Biochemist: The target is an MxaD family protein from Pseudomonadota.

Target sequence: MFNIYIEQMIARPIEEVFELLADHGAYSTFRGIKRSKLLEQGQSEKNGLGALRYLDLGIVNFDERITCFERPHRLDYKIERSAPLPFNHQLGSIKLEDADGHTKVTWVSKGTITIPLLGKLYFDKKFQTQGEKGFSSLLKQIERAESQ

Starting binder: MTLDEQINIALSVLYQLLQRIPKAIKELEEEIEEMEEEGEYEDDLEYTKSRLEFAKELKDDHLSLFAELVGEIEDPELKKKAEEIFEEAKKLFQ

Modelled complex:
């Protein structure tokens, strides 16, 4: 089982951090995301609850459903499709807390890579390590993103 | 599910990943060259280099895991087919 968990302080206001994390179609502007697309709009707002996003990391790609959307504090998602790696994804969760005008981000992703023989022995650990690096890099890029 | 069936599924996924890795390595090498010319942020460059190192590690690990799993196949006909696929997988990196 992989269990990605990071906490990171972002020197940026919580509303700005949330809006950048919520801009599903623009994720390909960040290093590490080759392509991104909003496949289905949310129930009440475009990027909100029920939205489906496509993210291509190059070697793997995902369709992720937005399962919780509470501006500006929480964005949860779940992998509904992946290729070529088969995932049983339990939870993706991004929680934001205001910290004196900065933002504390807690990012969790839990699941298994369901390849016989190799999932537990190899892929879960590799994905956990690389996923933690990827999440941390994305948050640093958000910290530096140009203000609008 | 038998051991041979489990191995066959694992080999199929490894092969699909191996097919994607050469293009990923080439694209990352080009990206790094461009970033160095343009003077990108040092930590973005370091992250991109770590992605390249990871892709190269995946190549080596997947080829090694493929060979090991082929050696565990009990059915002689399945083993022969898997050996042929392994030879094709190695050609992806020539």
């Amino acid at each position: 089982m992989f269990n990605i968990y990071i906490e990171q302080m972002i020197a940026r206001p919580i509303e700005e951090v949330f809006e950048l994390l919520a801009d599903h179609g623009a994720y390909s502007t960040f290093r590490g995301i080759k392509r991104s697309k909003l496949l289905e709009q949310g129930q009440s707002e475009k990027n909100g609850l029920g939205a489906l996003r496509y993210l291509d990391l190059g070697i793997v790609n995902f369709d992720e459903r937005i399962t919780c959307f509470e501006r500006p504090h929480r964005l949860d998602y779940k992998i509904e499709r992946s290729a070529p790696l088969p995932f049983n994804h339990q939870l993706g969760s991004i929680k934001l807390e205001d910290a004196d005008g900065h933002t504390k981000v807690t990012w969790v992703s839990k699941g298994t890579i369901t390849i016989p023989l190799l999932g537990k022995l190899y892929f879960d650990k590799k994905f956990q390590t690389q996923g933690e690096k990827g999440f941390s890099s994305l948050l640093k890029q958000i910290e530096r993103a140009e203000s609008q | 599910m038998t051991l041979d069936e489990q191995i066959n599924i694992a080999l199929s996924v490894l092969y699909q990943l191996l097919q994607r890795i050469p293009k990923a390595i080439k694209e990352l090498e080009e990206e790094i060259e461009e970033m160095e010319e343009e003077g990108e942020y040092e930590d973005d460059l370091e992250y991109t280099k770590s992605r390249l190192e990871f892709a190269k590690e995946l190549k080596d690990d997947h080829l090694s895991l493929f060979a090991e799993l082929v050696g565990e196949i009990e059915d002689p006909e399945l083993k022969k087919k898997a050996e042929e696929i392994f030879e094709e997988a190695k050609k992806l990196f020539q």

Structural biologist: Every structure and binding outcome here comes from prediction, not measurement.

Biochemist: Do the binder substitutions Ala10→Pro and Leu14→Phe weaken the interaction?

Structural biologist: No, the predicted interaction is essentially unaffected, and the starting design remains the current lead. In the binder's first helix, Pro10 trades alanine's contact with target Leu118 for Ile115 and Pro116. Phe14 keeps target Leu118 but loses Phe123. Contacts also fade near the binder's N-terminus and appear along its second helix, so the changes may cancel.

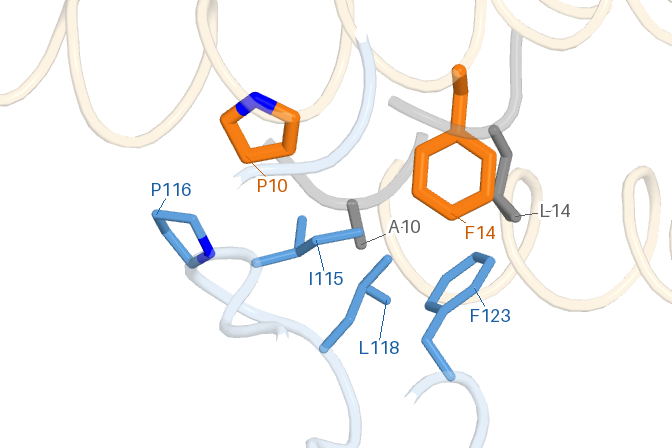
Ala10→Pro and Leu14→Phe beside target Ile115, Pro116, Leu118 and Phe123, with old side chains gray, new ones orange and target residues blue. Each close-up shows one of several predicted models, with close polar atoms joined by dashes; a bond that most other predictions lack is treated as absent in the text.

Biochemist: Does the candidate with Ala10→Asp, Glu27→Asp and Met35→Ile bind less or more avidly than the current lead?

Structural biologist: More avidly, by prediction, so it becomes the current lead. Where alanine only touched target Leu118, Asp10 also meets Ile115 and Leu117 and hydrogen-bonds to the backbone of Leu117 and Leu118. Even a greasy stretch can offer backbone NH groups to a carboxylate. Asp27 preserves the salt bridge to target Lys34, and Ile35 the contact with Arg31. Asp10 is a plausible source of the gain, but it isn't isolated.

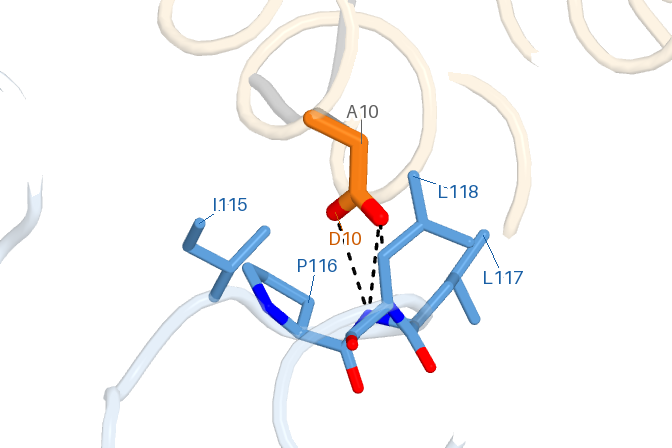
Ala10→Asp with target Ile115, Pro116, Leu117 and Leu118.

Biochemist: After Asp27→Leu, Glu57→Lys and Asp61→Glu, how well does it bind?

Structural biologist: Probably about as well as before, so the current lead stays. Leu27 cannot form the salt bridge to target Lys34. In the second helix, Lys57 gives up glutamate's pairing with target Lys126, but the longer Glu61 picks up that lysine while keeping the hydrogen bond to Tyr122. One acid may be covering for another.

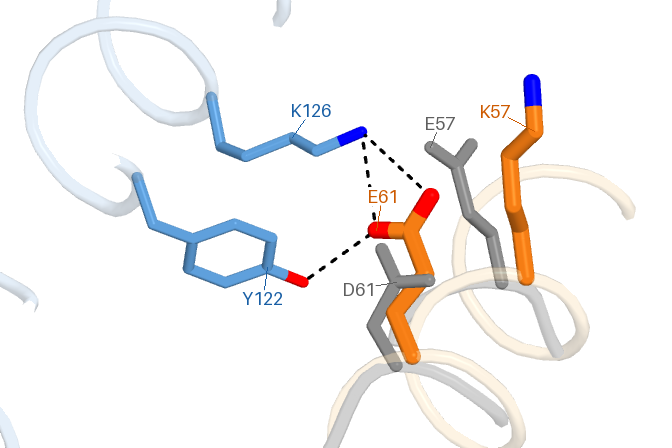
Asp61→Glu and Glu57→Lys with target Tyr122 and Lys126.

Biochemist: Do Ile21→Leu, Glu34→Leu and Phe54→Asn weaken the interaction?

Structural biologist: No, it is essentially unchanged in the model, and none is kept. Either side chain at binder position 21 only grazes target Ile59, and Leu34 loses the salt bridge to target Arg31. Phe54 lay against target Lys126 and Gln130, whereas Asn54 hydrogen-bonds to both. Those long side chains with polar tips seem to accept either kind of partner.

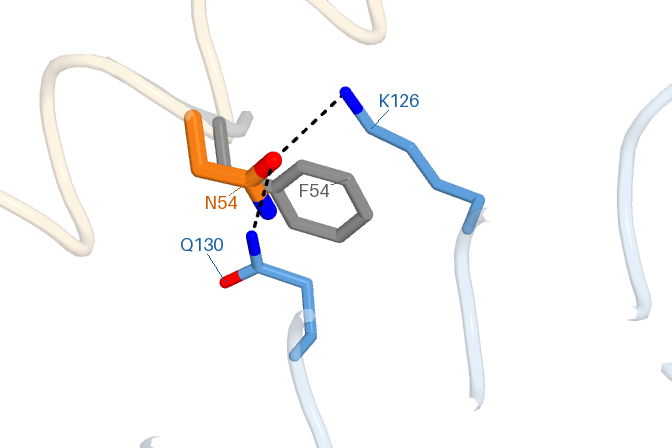
Phe54→Asn with target Lys126 and Gln130.

Biochemist: With Asp10→Trp, Arg20→Ala and Tyr41→Glu, is binding less or more avid?

Structural biologist: Far less avid, the prediction says, so the current lead holds. Trp10 loses aspartate's backbone hydrogen bonds and lies against target Ile115, Gly119 and Phe123, while binder Leu14 loses Leu118 and Phe123, perhaps crowded out. Arg20, in the first helix, bonded to the backbone of target Ile59 and Ala83 and rested against Ile59 and Pro84. Alanine can scarcely reach that surface. Glu41 still touches target Arg144, so I suspect positions 10 and 20.

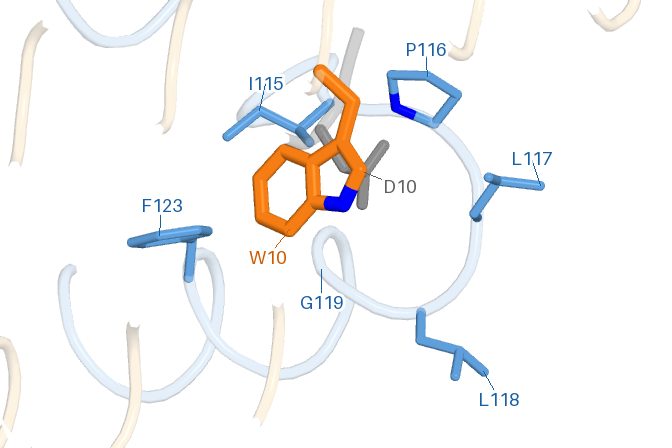
Asp10→Trp with target Ile115, Pro116, Leu117, Leu118, Gly119 and Phe123.

Biochemist: How well does it bind after Gln6→Ile and Arg20→His?

Structural biologist: Probably far less well than before, and both are discarded. Ile6 retains glutamine's contacts with target Pro116 and Leu117. His20, however, loses the backbone hydrogen bonds and only brushes target Ile59. Arginine's reach and hydrogen-bonding tip seem hard to replace. Both candidates lacking it fare badly, although each carries other substitutions.

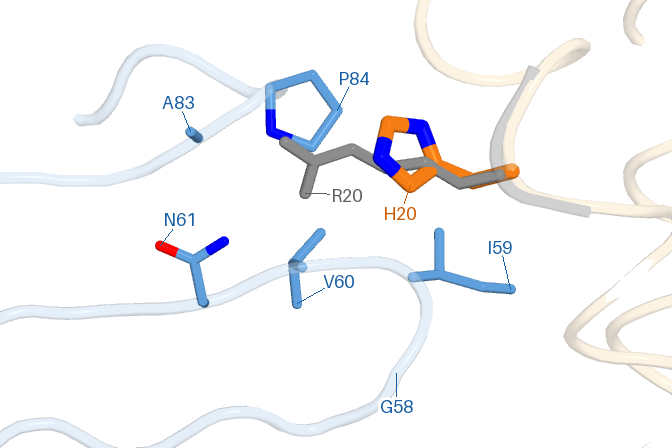
Arg20→His with target Gly58, Ile59, Val60, Asn61, Ala83 and Pro84.

Biochemist: Do Tyr41→Pro and His62→Leu weaken the interaction?

Structural biologist: No, the predicted interaction tightens, and this becomes the current lead. Pro41, in the loop between the binder's helices, touches target Arg144 as tyrosine did. Leu62, in the second helix, keeps histidine's contact with target Phe123 but not Tyr122. Binder Val13 also gains target Leu85, and Ile21 gains Ile59. Leucine may suit this nonpolar patch better, or proline may steady the loop; the two effects can't be separated.

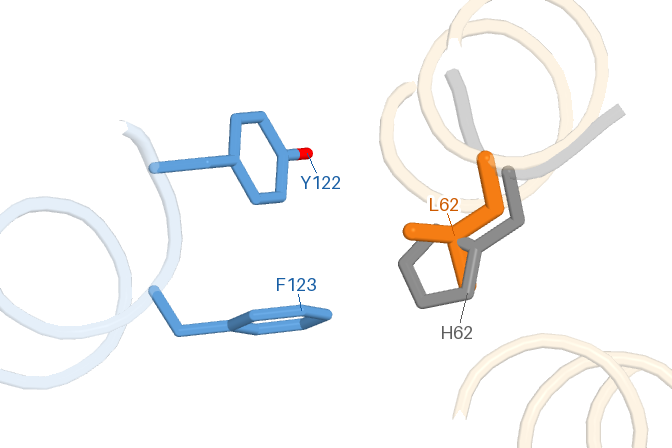
His62→Leu with target Tyr122 and Phe123.

Biochemist: Do Asp10→Thr and Tyr47→Met make it bind less or more avidly?

Structural biologist: About equally avidly, by prediction, so the current lead stays. Thr10 hydrogen-bonds to the backbone of target Pro116 instead of Leu117 and Leu118, suggesting that another small polar residue can serve. In the second helix, Met47 keeps tyrosine's contacts with target Lys133 and Ser137 but loses Gly32 and Gly134.

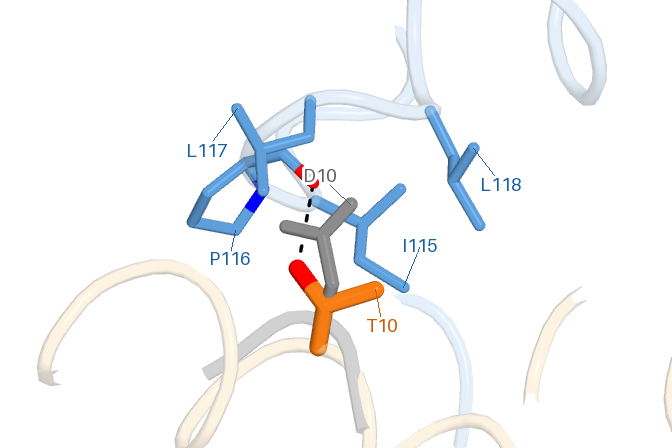
Asp10→Thr with target Ile115, Pro116, Leu117 and Leu118.

Biochemist: After Val13→Ala, Arg51→Glu and Leu62→Phe, how well does it bind?

Structural biologist: Probably less well than before, so none is carried forward. The smaller Ala13 keeps target Ile115 but loses Leu85. Phe62 has no lasting target contact, where leucine met Phe123. Glu51 trades arginine's contact with target Gly32 for a salt bridge to Lys34, while binder Asp27 loses its own bridge to that lysine. Poorer nonpolar packing is a reasonable explanation, though no single substitution can be blamed.

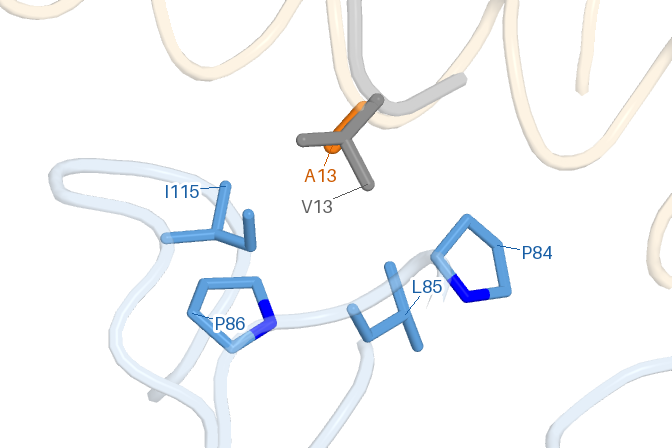
Val13→Ala with target Pro84, Leu85, Pro86 and Ile115.

Biochemist: Do Gln6→Lys, Leu17→Val and Ser50→Asp weaken the interaction?

Structural biologist: No, the modelled interaction is essentially unaffected, and the current lead stands. Lys6 lies against target Pro116 and Leu117 as glutamine did. Val17, in the first helix, keeps target Pro84 and Leu85 but falls short of Phe123. In the second helix, Asp50 replaces serine's hydrogen bond to target Lys133 with a salt bridge.

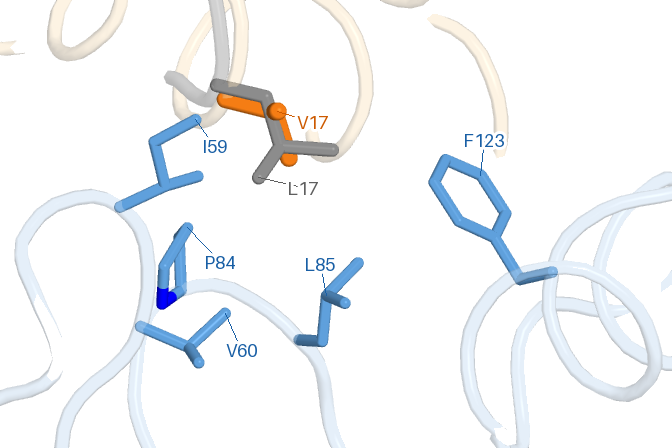
Leu17→Val with target Ile59, Val60, Pro84, Leu85 and Phe123.

Biochemist: Is the candidate with Ser50→Asp and Leu65→Ile a less or more avid binder?

Structural biologist: It is expected to be about equally avid, and isn't adopted. Ile65, in the second helix, meets target Leu118 and Tyr122 just as leucine did. Asp50 again pairs with target Lys133, but binder Tyr47 loses that lysine, which may offset any benefit.

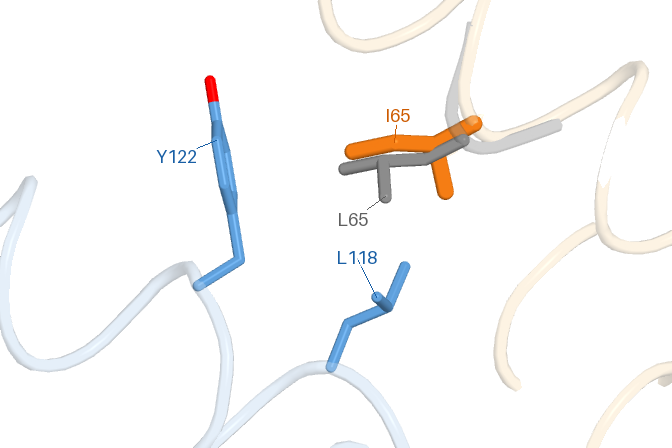
Leu65→Ile with target Leu118 and Tyr122.

Biochemist: And after Leu17→Val, Ser50→Asp and Leu65→Ile together?

Structural biologist: It probably binds about as well as before, leaving the current lead in place. Val17 loses target Phe123, Asp50 pairs with Lys133, and Ile65 keeps leucine's partners. Binder Tyr47 holds on to Lys133 this time, yet no gain appears, so the contacts don't fully explain why that salt bridge seems to add so little.

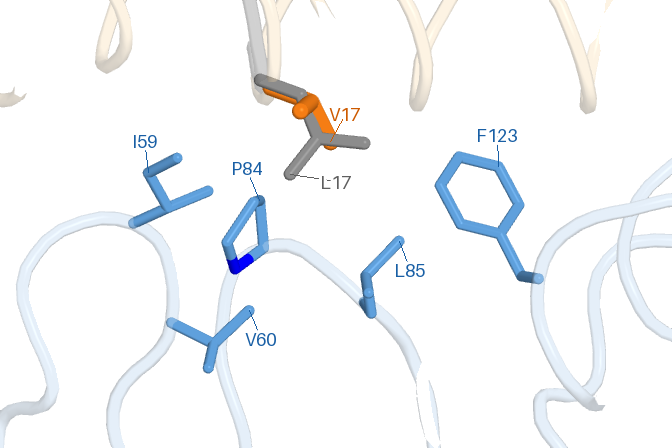
Leu17→Val with target Ile59, Val60, Pro84, Leu85 and Phe123.

Biochemist: Do Gln6→Lys and Leu17→Val alone weaken the interaction?

Structural biologist: No, predicted binding hardly moves, and neither is kept. Lys6 preserves glutamine's contacts. Val17 again gives up target Phe123, while binder Leu62 gains Tyr122 and Ile21 loses Ile59. The surrounding nonpolar residues seem to adjust to the shorter side chain.

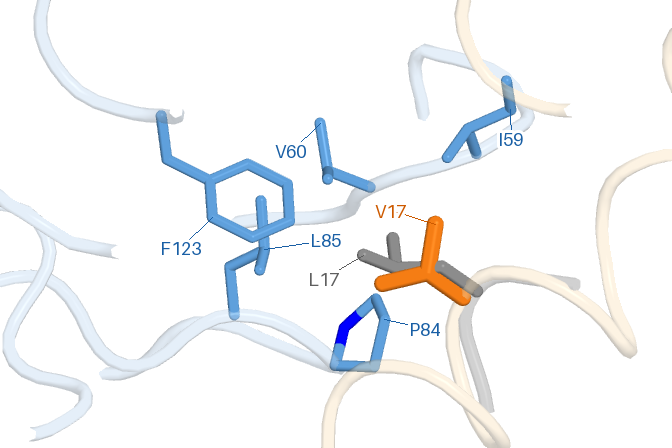
Leu17→Val with target Ile59, Val60, Pro84, Leu85 and Phe123.

Biochemist: With Gln6→Lys and Lys56→Phe, does it bind less or more avidly?

Structural biologist: About equally avidly in the model, so the current lead remains. Binder position 56, in the second helix, makes no persistent target contact as either lysine or phenylalanine. Lys6 still lies along target Pro116 and Leu117, presumably through its carbon chain, which glutamine also offers.

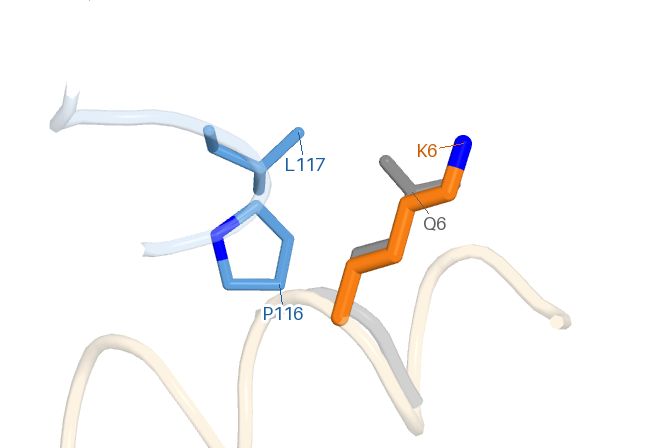
Gln6→Lys with target Pro116 and Leu117.

Biochemist: After Val13→Ile, Leu17→Val and Pro41→Tyr, how well does it bind?

Structural biologist: Probably about as well as before, so these aren't adopted. Ile13 keeps target Ile115 and exchanges Leu85 for Pro86, while Val17 loses Phe123. The restored Tyr41 touches target Arg144 as proline did. That hints that proline is dispensable and Leu62 mattered more in the earlier gain, though the accompanying substitutions leave doubt.

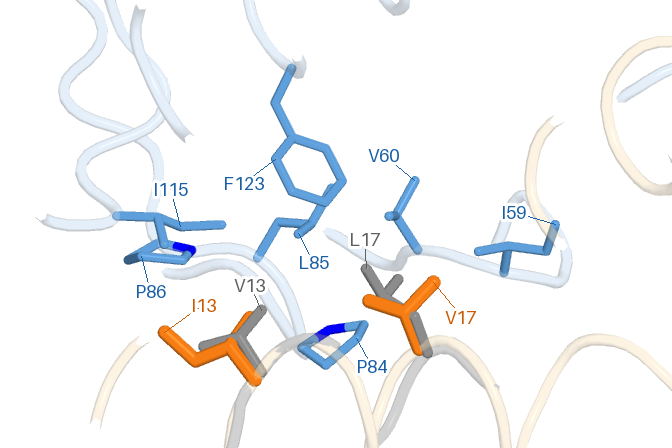
Leu17→Val and Val13→Ile with target Ile59, Val60, Pro84, Leu85, Pro86, Ile115 and Phe123.

Biochemist: Which design is best overall?

Structural biologist: The current lead, carrying Ala10→Asp, Glu27→Asp, Met35→Ile, Tyr41→Pro and His62→Leu. It is predicted to bind better than the starting design, with a confidently modelled interface.

Final binder: MTLDEQINIDLSVLYQLLQRIPKAIKDLEEEIEEIEEEGEPEDDLEYTKSRLEFAKELKDDLLSLFAELVGEIEDPELKKKAEEIFEEAKKLFQ

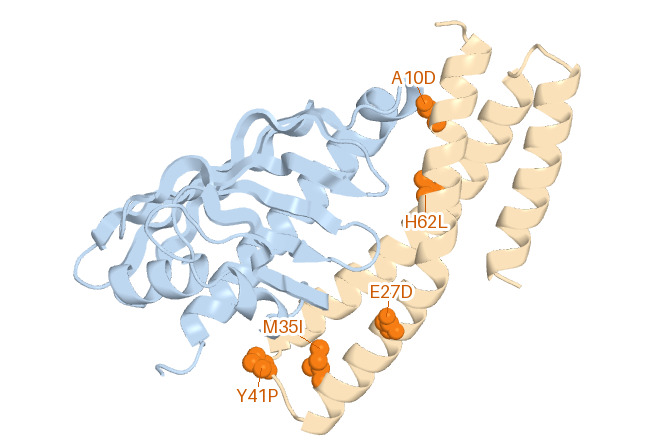
The whole final complex, with the target pale blue, the binder pale orange and side chains that differ from the start as orange spheres.

Biochemist: What does this target want from a binder?

Structural biologist: The predictions favor a nonpolar face with well-placed hydrogen bonds to the target's backbone. Binder position 20 appears to need arginine, reaching target Ile59 and Ala83. Position 10 suits a small polar residue, aspartate or threonine, beside target residues 116 to 118. Aliphatic side chains at binder positions 13, 14, 17, 62 and 65 cover target Leu85, Ile115, Leu118, Tyr122 and Phe123, and modest swaps at 13, 17 and 65 are tolerated.

Binder acids complement target Arg31, Lys34, Lys126 and Arg144, but candidates that add or remove a salt bridge often fare about the same. The predictions argue most strongly against replacing Arg20. They also caution against tryptophan at 10, alanine at 13 and phenylalanine at 62, although each appears only alongside other substitutions.